Q: The target is a DUF4160 domain-containing protein from Pseudomonadota.

Target sequence: MVTMHRQGAWKIAVYGNEHGIPHFHIEGRDFRASVNIATLELIIGTVSGEILREATVWARQNREALLAKWQELNG

Starting minibinder: SFKLLMKKFKSMSKKKQRRLLKKYLKEFKRLVKKLSGKKRRQAMYMYRALTRMFRKGAPHSEIFFAFYVYMQQIHRLLNQ

A model of the two together, with the target as the first chain:
Amino acid sequence: MVTMHRQGAWKIAVYGNEHGIPHFHIEGRDFRASVNIATLELIIGTVSGEILREATVWARQNREALLAKWQELNG
Amino acid sequence: SFKLLMKKFKSMSKKKQRRLLKKYLKEFKRLVKKLSGKKRRQAMYMYRALTRMFRKGAPHSEIFFAFYVYMQQIHRLLNQ
Repeated sequence: MVTMHRQGAWKIAVYGNEHGIPHFHIEGRDFRASVNIATLELIIGTVSGEILREATVWARQNREALLAKWQELNG
Repeated sequence: SFKLLMKKFKSMSKKKQRRLLKKYLKEFKRLVKKLSGKKRRQAMYMYRALTRMFRKGAPHSEIFFAFYVYMQQIHRLLNQ
């Protein structure tokens, strides 16, 4: 697991040994969601609309790094 | 590198960009048909996500990035 970004009480992380489409996680104390790297759409899990919007702003600006890390850990 | 590919894509007219993206969508659909089982279900998920981006009018650069990601993934599925 690699933490790509921390903001307040939540983070963006990329995990190794994962299956499926390229994705990242948004994680907080009481929630976890998986987000599509290609489209930035929620795949599964729970996350507030505000946090999803904030995470998506960061992810859009950092999508090449997210993809590179996913490929490094899962490719 | 992807940076160079995106720069070249962005230098194209919107008409050429749309034509290229539609060509990519056709090719992706053809690749989906070569898969079966769980691999085909994953590829269909990716195909539906790409078509949704077109339908919603996503910026062409966003669709181009999505194709960059998903073409690599579908080729990985084909080589398993």

A: Nothing here is measured; structures and binding effects alike are predictions.

Q: Does E62D+Y70K in the binder weaken binding?

A: Yes, predicted binding is far weaker. In the parent, E62 forms salt bridges with target R60 and R63, while Y70 hydrogen-bonds to target N36 and rests on A38. The mutant has no reliable bound position, and neither mutation can be blamed individually.

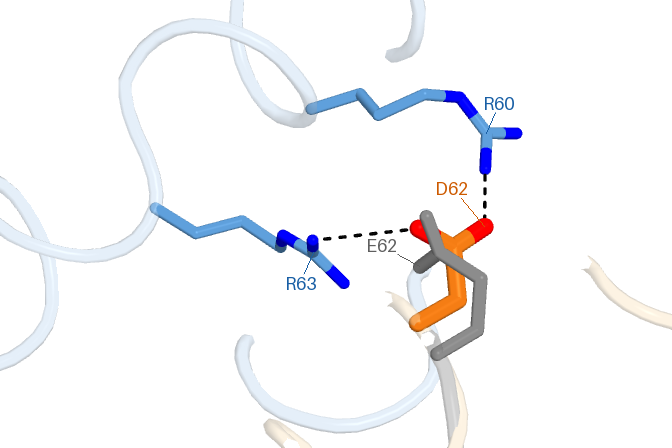
E62D beside target R60 and R63, with the old side chain gray, the new one orange and target residues blue. These views use one predicted model apiece and draw its polar contacts as dashes; the text counts only contacts that most of the models share.

Q: Is E62Q+F65Q enhancing, neutral or detrimental for affinity?

A: Strongly detrimental, as modelled. Position 62 loses the charge that pairs with the target arginines, and polar glutamine replaces a ring nestled among target I37, A38, R63 and L67. Either loss could matter, but the mutant's placement is too uncertain to show new contacts.

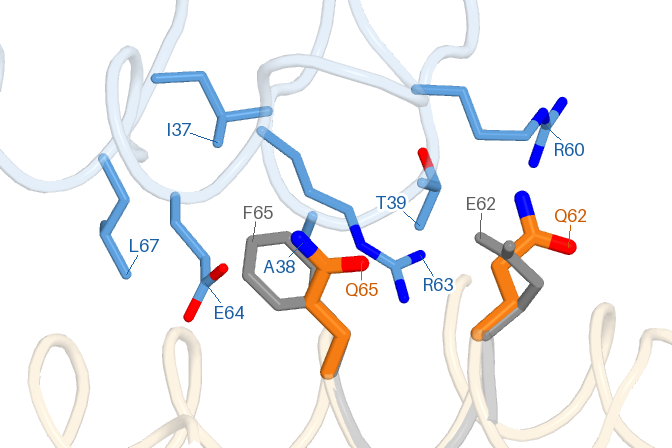
F65Q and E62Q laid onto the parent's pose, with target I37, A38, R60, R63 and L67.

Q: Is Y45M expected to enhance or reduce affinity?

A: To reduce it. Methionine still lies against target I21, as tyrosine does. Binder Q42, however, gives up its I21 contact and gains a hydrogen bond to the backbone of target G20. The broad ring may cover this loop better than a flexible chain.

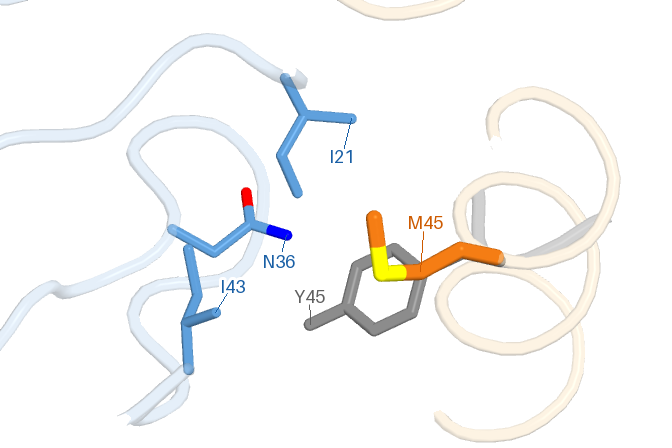
Y45M with target I21, N36 and I43.

Q: Is E62D+A66V+R76P bad news for binding?

A: Yes, very bad news in the prediction. D62 keeps the salt bridges and V66 reaches target T39 as well as A38, but binder Q42 and M46 lose their hold on the target's G20–I21 loop. Position 76 has no stable contact before or after. Proline may distort helix 4, or the bulkier valine may shift the binder.

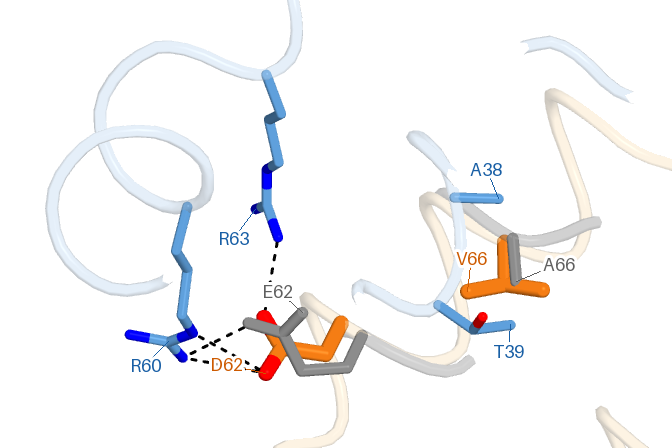
E62D and A66V with target A38, T39, R60 and R63.

Q: Assess whether Y68V damages binding.

A: It does; predicted binding suffers. Y68, on helix 4, leans against target L67, whereas valine makes no lasting contact. It is probably too short to cover that hydrophobic side chain.

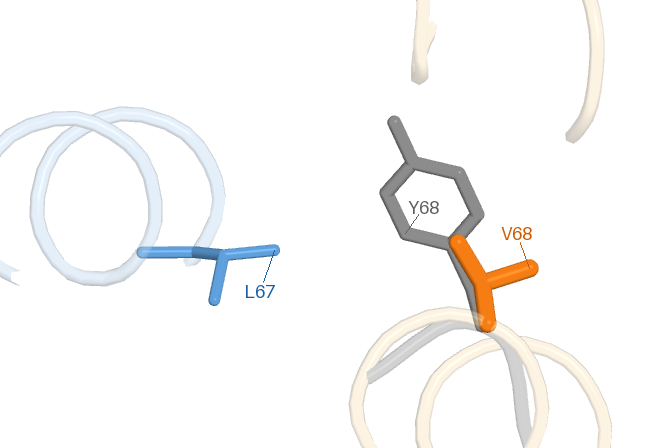
Y68V with target L67.

Q: Does E62D alone weaken binding?

A: No, it strengthens predicted binding, and this mutant becomes the parent. Aspartate makes the same salt bridges from helix 4 to target R60 and R63, so the contacts don't explain the gain, though a shorter chain may lose less freedom on binding. The earlier losses involving E62D therefore seem to depend on the accompanying mutations.

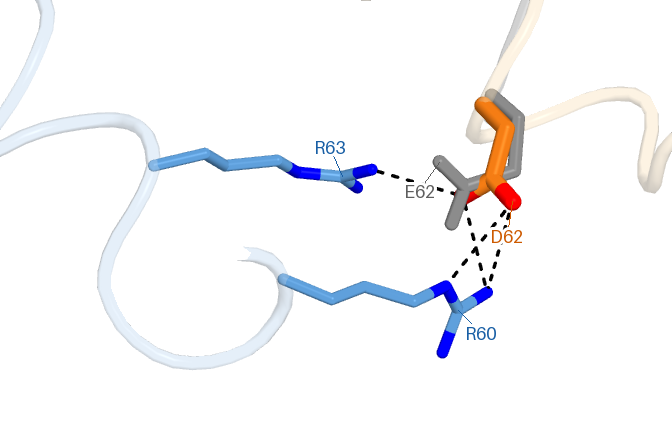
E62D with target R60 and R63.

Q: How would you classify Y45W+D62Q+R76H: enhancing, neutral or detrimental?

A: Detrimental, by a large computed margin. Q62 only grazes target A38, R60 and R63, and the salt bridges are gone. W45 still meets target I21, while H76 loses a faint contact with target G75. Binder Q42 also leaves I21, and binder Q73 loses its hydrogen bond to target G20. The missing charge is a plausible cause, but it isn't isolated.

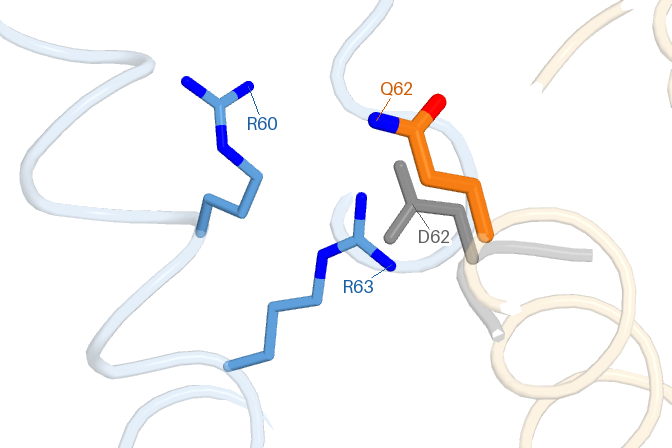
D62Q with target R60 and R63.

Q: Should Q42A+R55K+R76K raise or lower affinity?

A: It is expected to do neither, so the parent stays. Alanine drops Q42's contacts with target G20 and I21, and binder Q73 loses its hydrogen bond. Position 55 stays out of steady contact, and 76 only brushes the target's C-terminus. New contacts may compensate: binder K3 meets target E64, and binder K56 forms a salt bridge with target E41.

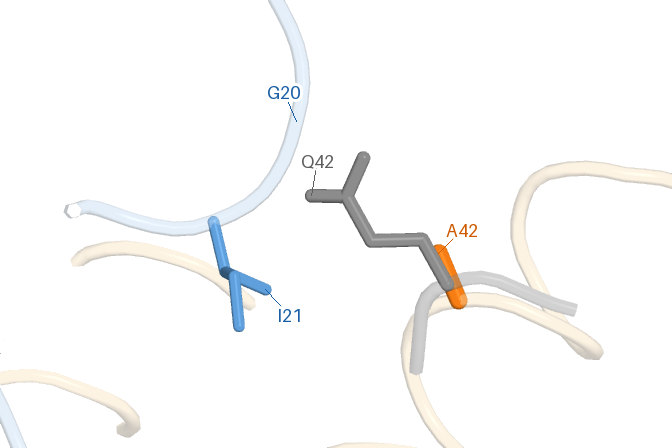
Q42A with target G20 and I21.

Q: Does Q42L+F65E spell trouble for binding?

A: Yes, predicted binding falls sharply, and no convincing complex emerges. Leucine replaces the glutamine beside target G20 and I21, while glutamate replaces the ring against target I37, A38 and L67. Burying a charge in that hydrophobic patch is the likelier problem, although Q42L could contribute.

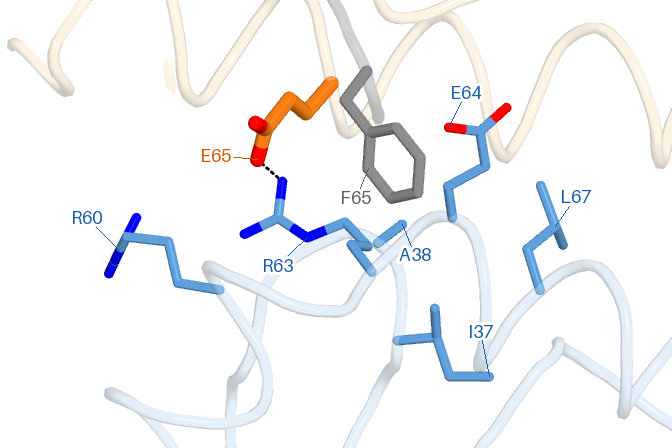
F65E with target I37, A38, R60, R63, E64 and L67.

Q: Assess whether Y45L+D62E harms binding.

A: It does; modelled binding suffers badly. E62 retains the salt bridges but undoes the earlier favorable change. On helix 3, L45 loses tyrosine's contact with target I21, and Q42 comes away from target G20 and I21. As with methionine, removing the ring appears to loosen this edge of the interface.

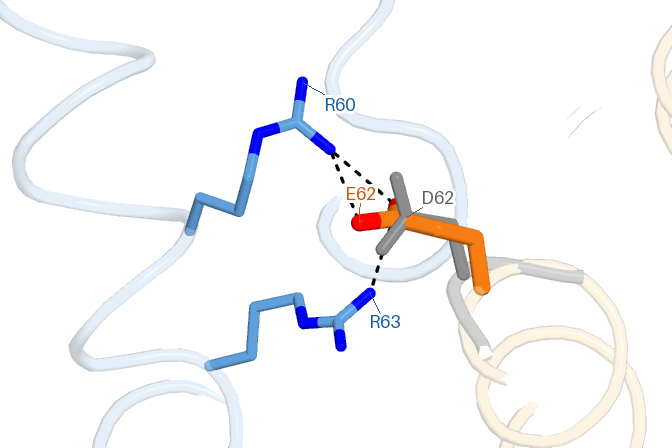
D62E with target R60 and R63.

Q: Does F2V weaken binding?

A: No, predicted binding looks about the same, and the parent is kept. On helix 1, valine sits against target E64 as phenylalanine does, and binder F65 picks up a contact with E64 too. Position 2 doesn't seem to need a ring.

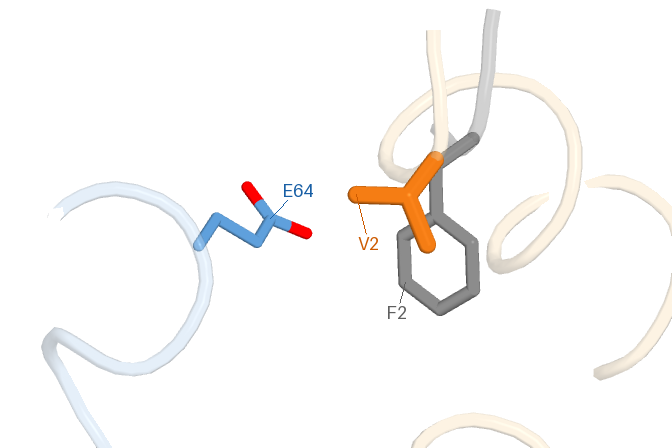
F2V with target E64.

Q: Classify F2D+Q42M+F65D: enhancing, neutral or detrimental?

A: Severely detrimental in the prediction, with no dependable binding arrangement. Judging from the parent, D65 would face the hydrophobic patch and D2 would face target E64, another acid. Both look unfavorable, but their effects can't be separated from that of M42 by the target's G20–I21 loop.

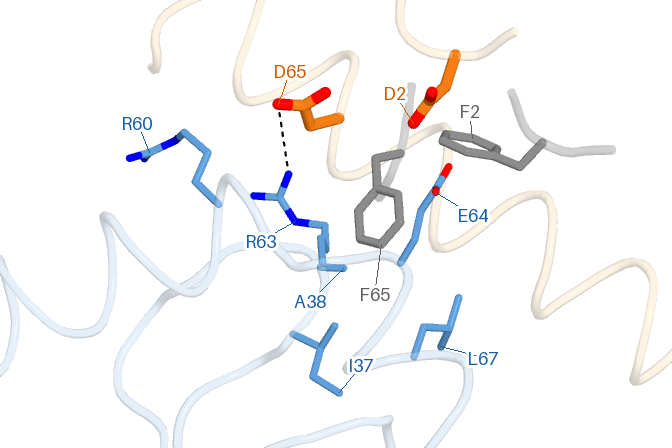
F65D and F2D with target I37, A38, R60, R63, E64 and L67.

Q: Is F2D by itself expected to enhance or reduce affinity?

A: To reduce it. A nonpolar contact with target E64 gives way to a negative charge close to that glutamate. Since valine is tolerated here, repulsion is a better explanation than loss of the ring.

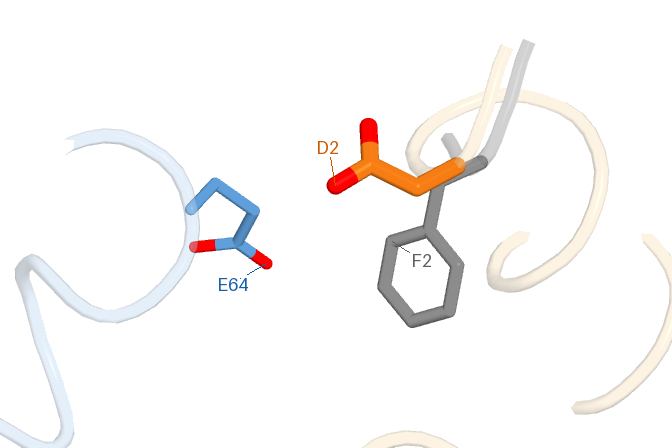
F2D with target E64.

Q: Is T51K+S61E+Y70F bad news for binding?

A: No, it is very good news for predicted binding, and the mutant becomes the parent. F70 gives up tyrosine's hydrogen bond to target N36 and instead lies across N36, A38 and T39, while binder Q73 gains contact with target I21. Position 51 has no stable contact either way. S61 skims target R60 and R63, and E61 skims only R63. Closer packing at 70 and extra negative charge near the arginines could both help, but no single mutation can take the credit.

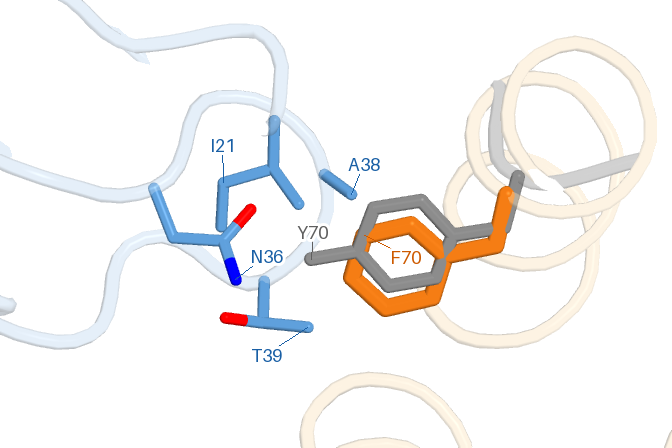
Y70F with target I21, N36, A38 and T39.

Q: Assess whether A49G+F70N damages binding.

A: It doesn't; computed binding improves, and both mutations carry forward. The contacts don't explain why. N70 only brushes target A38, losing the ring's broader coverage, and position 49 on helix 3 remains in marginal contact with target T39 and E41. Binder F65 trades target A38 for E64, and binder Q73 leaves target I21. Smaller side chains might let the helices settle differently.

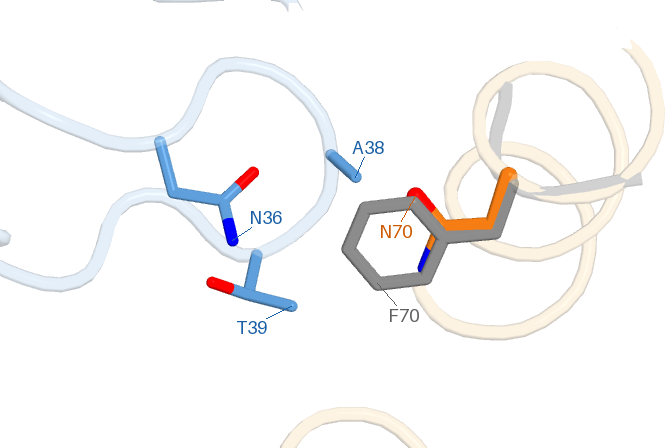
F70N with target N36, A38 and T39.

Q: Does F2H+M53L+E61Y weaken binding?

A: Yes, it is predicted to. H2 and L53 keep their respective contacts with target E64 and T39. In this parent, E61 forms a salt bridge with target R60; tyrosine instead rests on target R63 and hydrogen-bonds to E64. Binder K3 also loses its salt bridge to E64. The lost charge pairs may outweigh the new contacts, though any of the mutations could contribute.

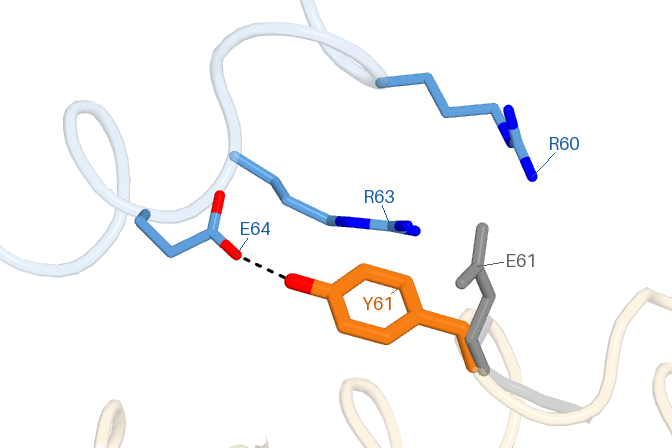
E61Y with target R60, R63 and E64.

Q: Is E61D enhancing, neutral or detrimental?

A: Neutral, as modelled, so E61 stays. Aspartate loses the salt bridge to target R60 and only just reaches R63. That particular bridge seems dispensable, perhaps because a negative charge near the arginines is enough.

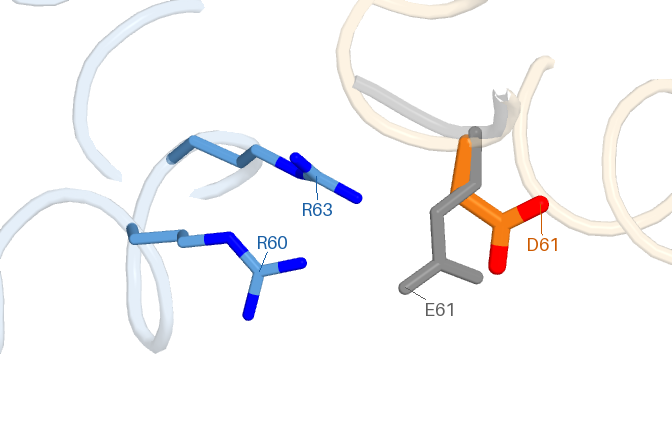
E61D with target R60 and R63.

Q: Which design is best overall?

A: The one carrying A49G+T51K+S61E+E62D+Y70N relative to the start. Its predicted binding is far better, and its interface is modelled with confidence.

Final sequence: SFKLLMKKFKSMSKKKQRRLLKKYLKEFKRLVKKLSGKKRRQAMYMYRGLKRMFRKGAPHEDIFFAFYVNMQQIHRLLNQ

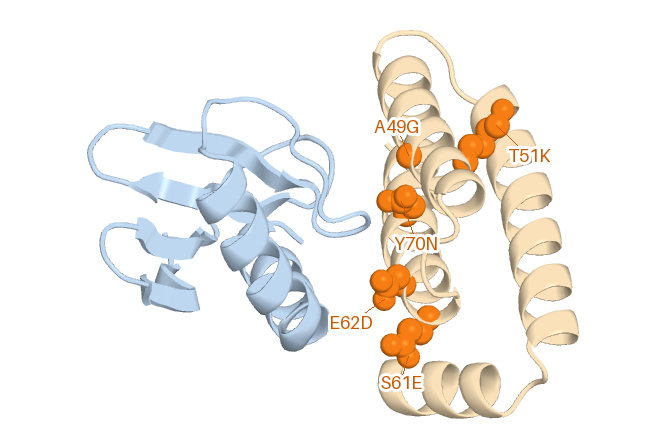
The whole final complex, with the target pale blue, the binder pale orange and side chains that differ from the start as orange spheres.

Q: What does this target want from a binder?

A: The predictions favor an interface centered on helix 4, with acidic residues next to a hydrophobic face. Target R60 and R63 are best met by aspartate at binder position 62, with either acid serving at 61. F65 covers the patch around target I37 and L67, supported by A66, V69 and a large side chain at 68, where tyrosine beats valine. Further along, binder Q72 and Q73 hydrogen-bond to target Q71 and the G20 backbone, though neither is mutated here.

On helix 3, the predictions favor tyrosine at 45, which joins Q42 and M46 against target I21. Binder R52 pairs with target E41, and binder M53 meets target T39. On helix 1, phenylalanine or valine at 2 suits target E64, with binder K3 supplying the opposite charge. Position 70 needs no ring, at least when asparagine comes with G49.

The predictions argue against an acid at 2, methionine at 45 and valine at 68. They also disfavor polar or charged residues at 65, glutamine at 62, lysine at 70 and A66V+R76P, although that evidence comes only from mutants with several changes.